The target is a DUF1893 domain-containing protein from a Clostridiales bacterium.

Target sequence: MRDLEIATERLKQSSHSLVIAKQGRILMSRQDGGIRPLFNTLSELGEDMRGSCVADKVIGKAAAALCVLGGVKGVYTPVMSRDAKGLLADNGIIHSTTLLVPGILNKDRSDLCPLEKLTADTDDYKDIYSIVKEFLGRPI

Starting nanobody, numbered sequentially along the chain: QVQLQESGGGLVQAGGSLRLSCAVSGITFSKLVMYWYRQAPGKQRELVAIIAKKGATAYADSAKGRFTISRDNTKNTVYLQMDNLKPEDTAVYYCNANRRLTHYWGQGTQVTVSS

Folding the sequences together gives this model.
Amino acid sequence: MRDLEIATERLKQSSHSLVIAKQGRILMSRQDGGIRPLFNTLSELGEDMRGSCVADKVIGKAAAALCVLGGVKGVYTPVMSRDAKGLLADNGIIHSTTLLVPGILNKDRSDLCPLEKLTADTDDYKDIYSIVKEFLGRPI
Amino acid sequence: QVQLQESGGGLVQAGGSLRLSCAVSGITFSKLVMYWYRQAPGKQRELVAIIAKKGATAYADSAKGRFTISRDNTKNTVYLQMDNLKPEDTAVYYCNANRRLTHYWGQGTQVTVSS
């Protein structure tokens, strides 16, 4: 899959955390970590995201749900959670990873990341999207 | 039709406690993610707390350590326990449910914290 290869190779350049490719070109790339760049991309690209391929540094269940909602056809990440793999597979999205983990950990690796915990009991990707949206909108 | 009804607001002195309730009808409560928001005069509505279907929670920084969101699926009710209240907590508090990109809002309950 050419777009997936393009996105993957750009991601492997040291500064990128998210790359989206479609029709042989990069639609978007970001250097900021976390789920916020992918979340913002969903609204910024809208329908242009459909049929694209995504490479991201980490894909957990929340990020996988955003890819499903965006109509993504292929996903690469060096680190993927088991729930993310299941969600992508159930929705017919081609996926590849270097490391499959039980769940995405928080920054100090003491527990699952907050979004993994909030989404653990929810399989509907539209409900997961709403959790992500409200979680990202919370005041700090 | 879906209804969310908040109760338990009122006037309390600083340092006091209140427990808000939000009764939910017209939709399967056990499938909902529930939220509390607040809106102070002249400010934007802000998230206070989230509770997932089986009890995982997240809080705004202003609520951490003082507020506790909980749910009772047998009573179709979500709660917000507010302890060590401050004048800055004065606001209308709203409960919200979200299901498949649809938001359901309550009418709000006033919380007023006097110094």
């Amino acid at each position: 899959m050419r777009d997936l290869e393009i996105a993957t190779e750009r991601l492997k350049q040291s500064s990128h955390s998210l790359v989206i490719a479609k029709q042989g070109r990069i639609l978007m790339s970001r250097q900021d970590g976390g789920i916020r760049p992918l979340f913002n991309t969903l609204s910024e690209l809208g329908e242009d995201m459909r049929g694209s391929c995504v490479a991201d540094k980490v894909i957990g269940k929340a990020a996988a749900a955003l890819c499903v909602l965006g109509g993504v056809k292929g996903v690469y990440t060096p680190v993927m959670s088991r729930d993310a793999k299941g969600l992508l597979a159930d929705n017919g999205i081609i996926h590849s990873t270097t490391l499959l983990v039980p769940g995405i950990l928080n920054k100090d690796r003491s527990d699952l990341c907050p979004l993994e915990k909030l989404t653990a009991d929810t399989d509907d990707y539209k409900d997961i999207y709403s959790i992500v949206k409200e979680f990202l909108g919370r005041p700090i | 039709q879906v209804q969310l009804q908040e109760s338990g607001g009122g006037l309390v002195q600083a340092g006091g406690s209140l427990r808000l309730s939000c009764a939910v009808s017209g939709i399967t409560f056990s499938k909902l993610v529930m939220y509390w928001y607040r809106q102070a005069p002249g400010k934007q509505r802000e998230l206070v707390a989230i509770i997932a279907k089986k009890g995982a929670t997240a809080y705004a920084d202003s609520a951490k350590g003082r507020f506790t969101i909980s749910r009772d699926n047998t009573k179709n009710t979500v709660y917000l326990q507010m302890d060590n209240l401050k004048p800055e907590d004065t606001a209308v508090y709203y409960c919200n449910a979200n299901r498949r990109l649809t938001h359901y809002w309550g009418q709000g309950t006033q919380v007023t914290v006097s110094s």

All structures and outcomes here come from computation, and no affinity has been measured.

What happens when the starting nanobody, our first reference, receives I50K/A56S in CDR2? Predicted affinity falls sharply. In the reference, the binder's I50 rests against target E134 and F135, and its A56 against target L118. The mutant has no reliable pose from which to read new contacts. Both substitutions bring polar groups to a partly hydrophobic surface, a plausible cost, but their effects cannot be separated.

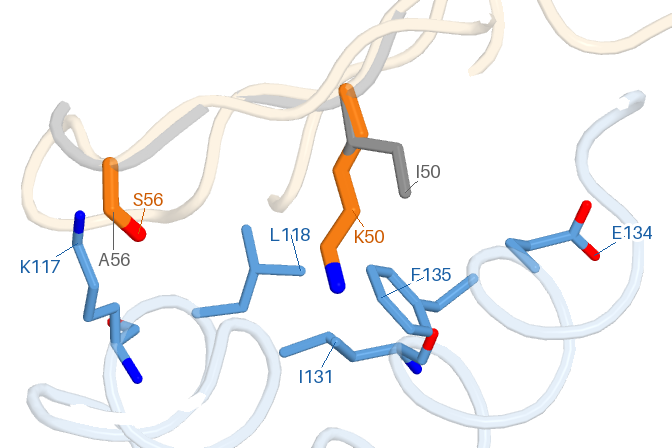
I50K/A56S laid onto the reference pose near target L118, E134 and F135, with old side chains gray, new ones orange and target residues blue. Each close-up shows one of several predicted models, with close polar atoms joined by dashes; the description keeps to bonds found in a majority of the models.

How does I50N fare on its own? It is predicted to impair binding severely, and again the nanobody cannot be placed with confidence. Asparagine is close to isoleucine in size, but its amide needs hydrogen-bond partners. The surface around target F135 probably prefers a nonpolar neighbor.

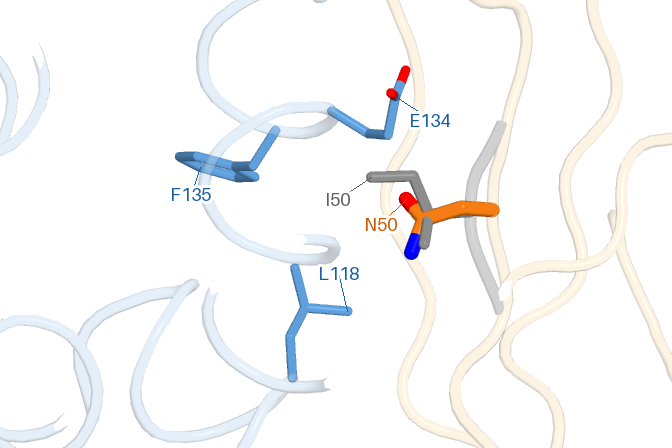
I50N laid onto the reference pose near target L118, E134 and F135.

What does Y35N do in CDR1? The modelled interface deteriorates drastically. The binder's tyrosine lies against target E134, whereas the mutant finds no dependable binding position. The shorter asparagine may leave empty the space that the ring filled.

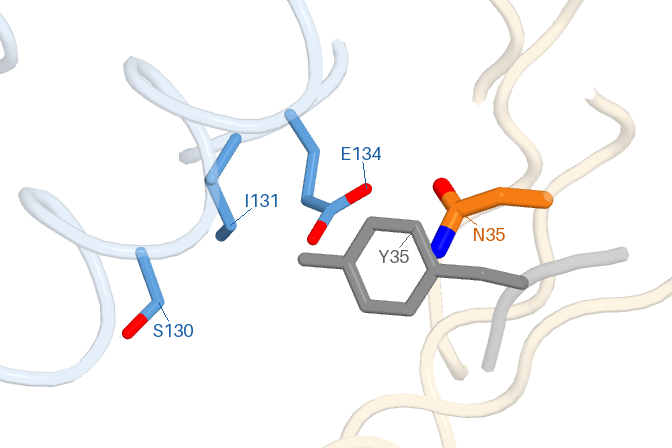
Y35N beside target S130, I131 and E134.

And what of Y35R at the same position? This too is expected to reduce affinity greatly, with no trustworthy pose. Arginine could in principle pair with target E134, but an opposite charge nearby is no guarantee. Together, the two mutants suggest that the shape of the tyrosine ring matters here.

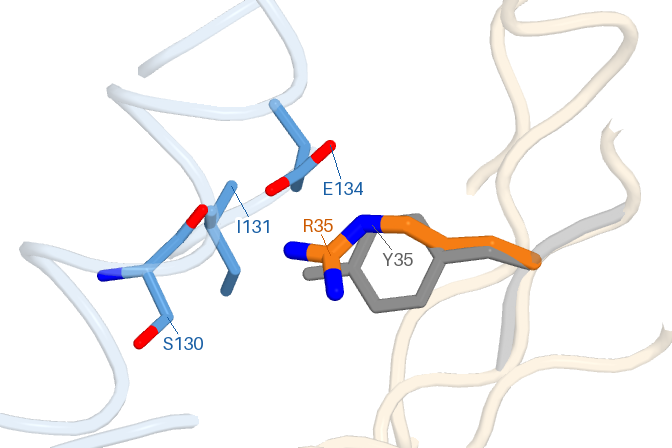
Y35R laid onto the reference pose near target S130, I131 and E134.

Moving to CDR3, what follows from L101V? Predicted affinity falls. The binder's leucine touches target K126 and Y129, but valine, a carbon shorter, reaches only K126. Framework contacts with target R138, P139 and I140 also disappear, and new polar contacts with target D127 and S130 do not compensate. Leucine's reach seems useful, and the starting design remains the reference.

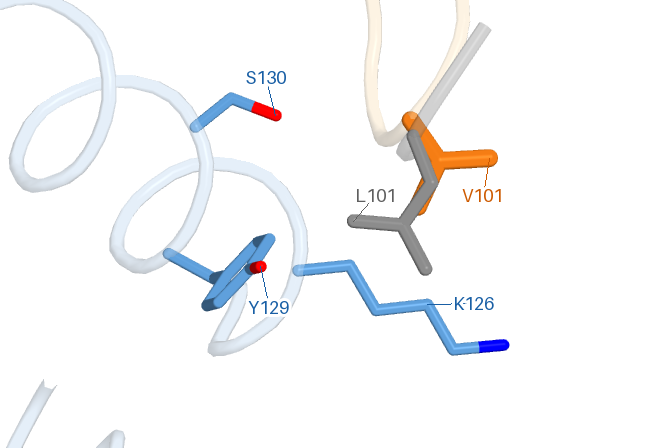
L101V beside target K126, Y129 and S130.

How does CDR2 respond to K53H/A58F? The pair is predicted to improve binding. The binder's K53 touched target D121 and hydrogen-bonded to its backbone; histidine gives up that bond and leans on D121 and T122. At binder position 58, phenylalanine meets the same target L118 and F135 as alanine did, with far more nonpolar surface to offer. Elsewhere, binder R100 gains a backbone hydrogen bond to target S130, while I50, A60 and D61 lose contacts. Better hydrophobic filling is a reasonable explanation, although neither substitution can be credited alone. This mutant becomes the reference.

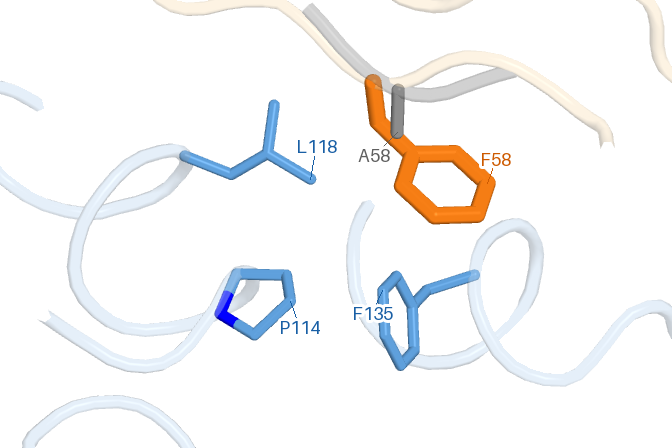
A58F beside target P114, L118 and F135.

What is the effect of R100L in CDR3? It is expected to reduce affinity. The binder's arginine forms a salt bridge with target D124, sits near the like-charged K126, and uses its backbone to hydrogen-bond to D127 and S130. Leucine keeps the backbone bonds and still touches D124 and K126, but the salt bridge goes, as does the one between binder R99 and D124. A greasy side chain may be poorly suited to these charged neighbors.

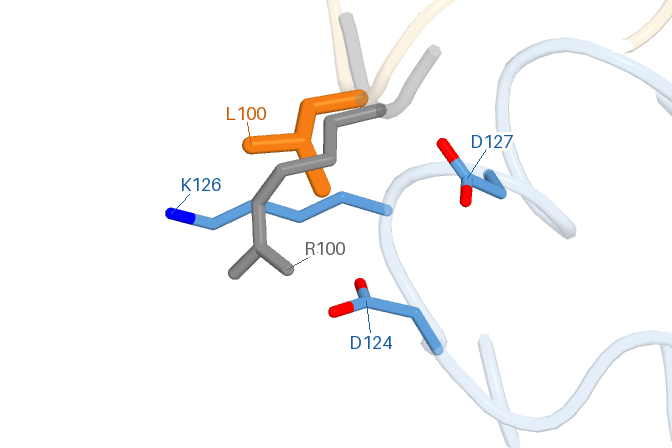
R100L beside target D124, K126 and D127.

What about V33Y/H103N, spanning CDR1 and CDR3? Predicted affinity drops steeply. The binder's V33 sat against target I131, but the nanobody now shifts and the tyrosine meets target L112 instead. Binder H103 only grazed target S130 and E134, and asparagine finds no lasting partner. H53 also loses touch with target T122. The large ring may not fit where valine did, though the two substitutions are not tested apart.

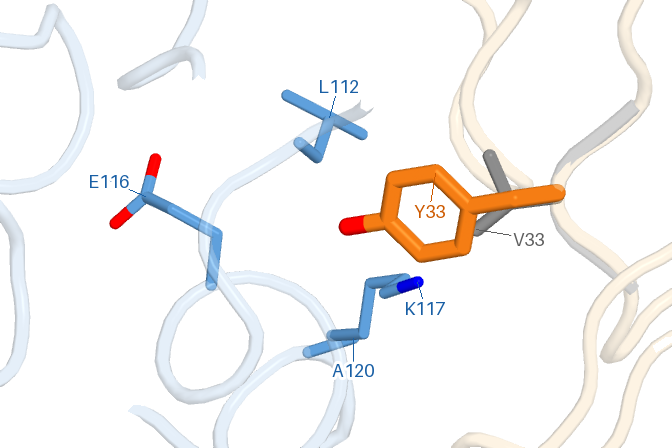
V33Y near target L112, E116, K117 and A120, with the old binder laid onto the new pose.

Where does F58M lead? Predicted affinity is essentially unchanged. Methionine keeps the contacts with target L118 and F135 and adds one with R138. A flexible nonpolar chain apparently serves about as well as a ring, and the reference keeps F58.

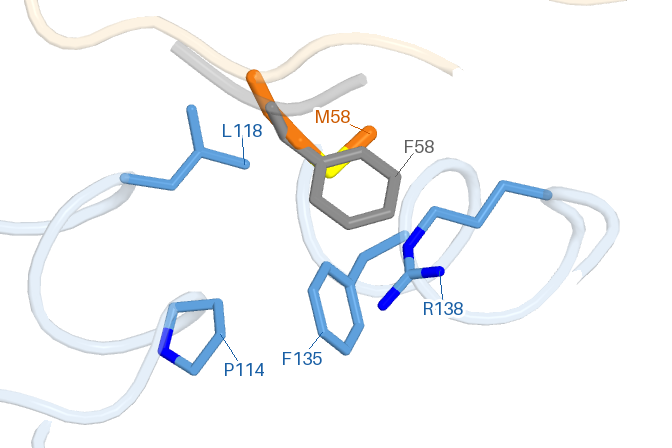
F58M beside target P114, L118, F135 and R138.

And F58Y? The modelled interface again holds steady. Tyrosine covers target L118 and F135 and extends to P114, with no evident benefit from its hydroxyl. This position seems to accept several bulky, largely nonpolar side chains, and the reference stays as it is.

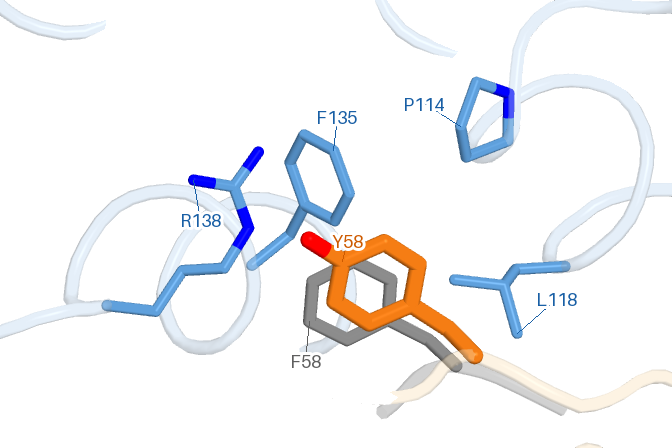
F58Y beside target P114, L118, F135 and R138.

Back in CDR3, what does R100T bring? It is predicted to impair binding. The backbone hydrogen bonds to target D127 and S130 survive, but threonine loses arginine's contacts with D124 and K126, including the salt bridge. Like leucine, it seems to occupy space in the loop without offering a useful interaction in return.

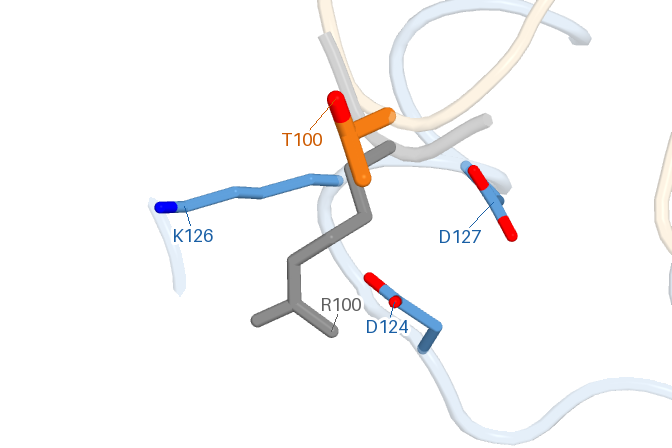
R100T beside target D124, K126 and D127.

What, then, would R100G do? Predicted affinity rises. Glycine also keeps only the backbone bonds to target D127 and S130. Binder N98 gains contact with S130, while R99 loses its salt bridges to target D124 and D127. The arginine's salt bridge is therefore dispensable, and the contacts alone do not explain why glycine differs from threonine and leucine. Perhaps its backbone freedom lets the loop settle in a way that side chains hinder. R100G joins the reference.

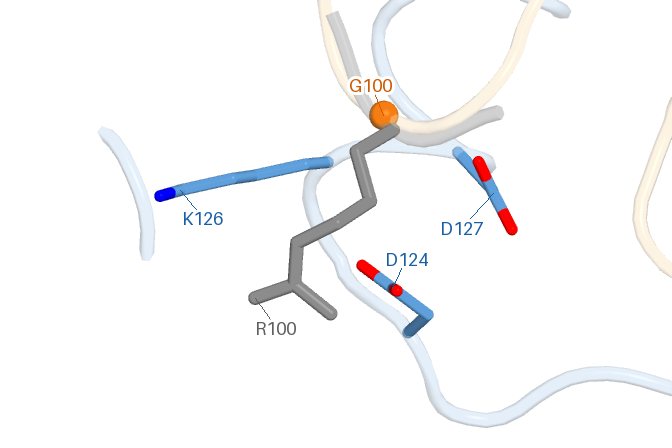
R100G beside target D124, K126 and D127.

How does this reference take Y35N/H53Y? The modelled interface deteriorates badly, leaving no reliable pose. In the reference, binder Y35 lies against target E134, while H53 touches target T122 and now hydrogen-bonds to D127. Y35N was already very damaging alone and could account for the result, so we learn little about tyrosine at position 53.

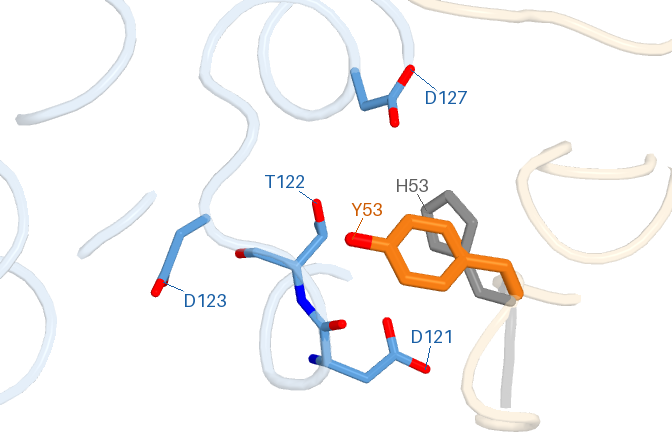
H53Y laid onto the reference pose near target D121, T122, D123 and D127.

What comes of A56D in CDR2? It is expected to reduce affinity greatly. The binder's alanine only brushes target K117 and L118; aspartate touches K117 but forms no salt bridge. That small change in contacts hardly explains so large a loss. One possibility is the cost of placing a negative charge near hydrophobic L118 and acidic D121 on the target.

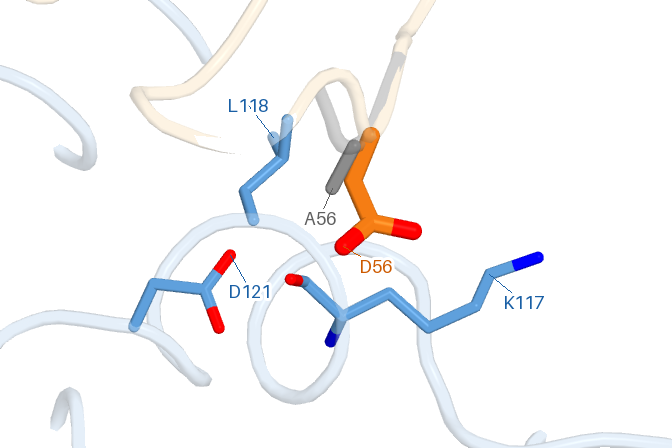
A56D beside target K117, L118 and D121.

What difference does N98Q make in CDR3? It is expected to enhance affinity. The binder's asparagine rested against target S130, and glutamine keeps that contact while adding a hydrogen bond to target D127. Its extra methylene probably gives the same amide the reach it needs. Binder A60 also regains contact with target P139. N98Q is carried into the reference.

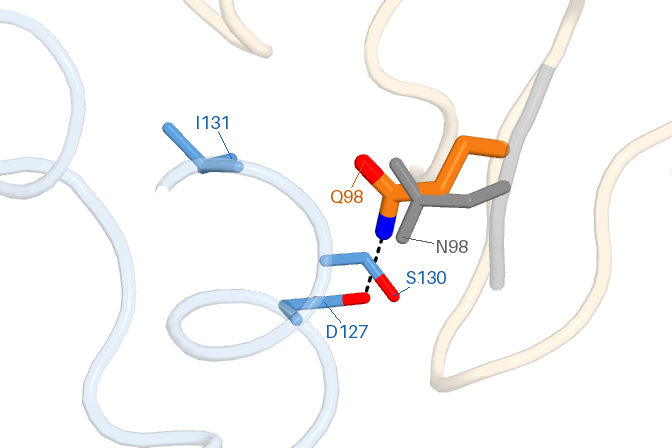
N98Q beside target D127, S130 and I131.

What does Y35R do in this background? Predicted affinity plunges, as it did in the starting design. The tyrosine's contact with target E134 gives way to a complex too uncertain to interpret. The gains elsewhere apparently do not make the ring expendable.

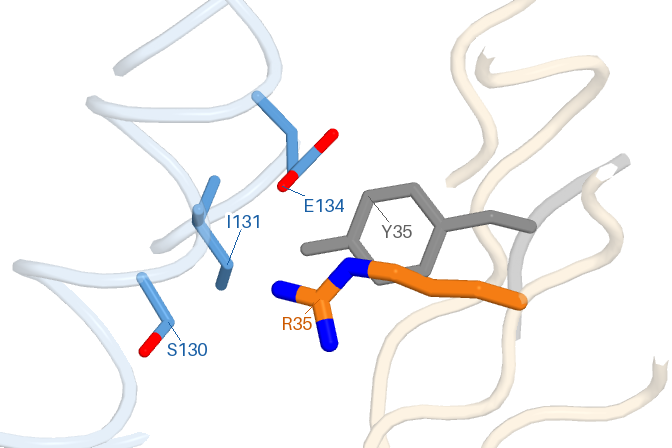
Y35R beside target S130, I131 and E134.

How does L101G play out in CDR3? The modelled interface deteriorates. Glycine makes a backbone hydrogen bond to target D127 but loses leucine's packing against K126 and Y129. The nanobody shifts, gaining contacts with target E134 and losing some with L118, R138 and P139. As with valine, the result suggests that leucine helps hold the loop against Y129, so the reference is unchanged.

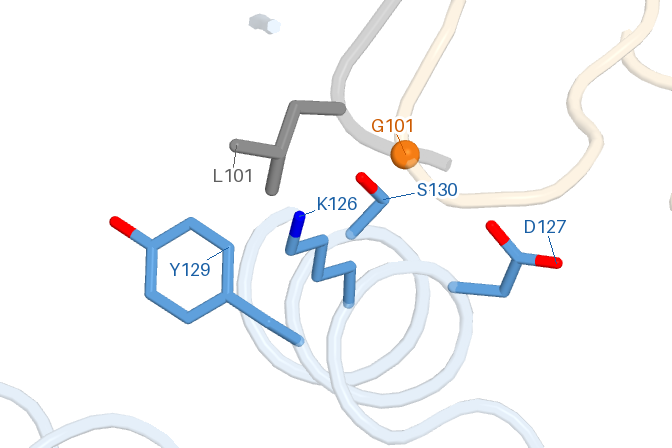
L101G beside target K126, D127, Y129 and S130.

The best design overall carries K53H/A58F/N98Q/R100G. Its predicted binding is far better than that of the starting nanobody, and its interface is modelled with confidence.

Final sequence: QVQLQESGGGLVQAGGSLRLSCAVSGITFSKLVMYWYRQAPGKQRELVAIIAHKGATFYADSAKGRFTISRDNTKNTVYLQMDNLKPEDTAVYYCNAQRGLTHYWGQGTQVTVSS

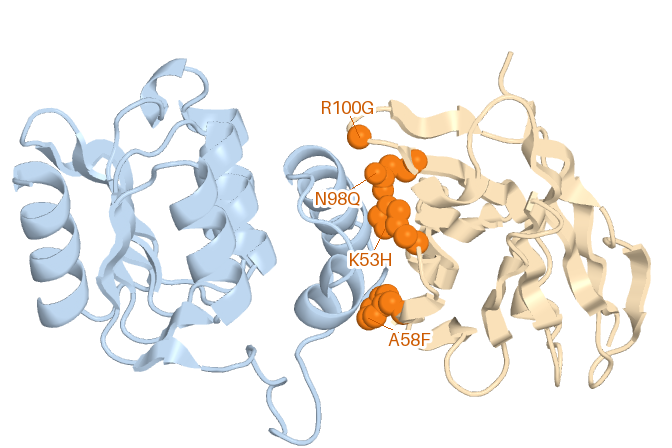
The whole final complex, with the target pale blue, the binder pale orange and the side chains that differ from the start as orange spheres.

The predictions favor a binder that covers the target's hydrophobic L118 and F135, with isoleucine at position 50 and a bulky side chain at 58, where phenylalanine, methionine and tyrosine do about equally well. They favor keeping binder Y35 against target E134, which Y37 and H103 also engage through hydrogen bonds. Binder V33 on target I131 and H53 on target T122 belong to the best design, although neither was tested alone.

In CDR3, the predictions favor glutamine at 98 to reach target D127, glycine at 100 with its backbone bonded to D127 and S130, and leucine at 101 against K126 and Y129. They disfavor polar replacements for binder I50, asparagine or arginine at 35, aspartate at 56, leucine or threonine at 100, and shorter side chains at 101. Although the target site is rich in charged residues, the modelled interface appears to reward close fit and well-placed hydrogen bonds more than added charge.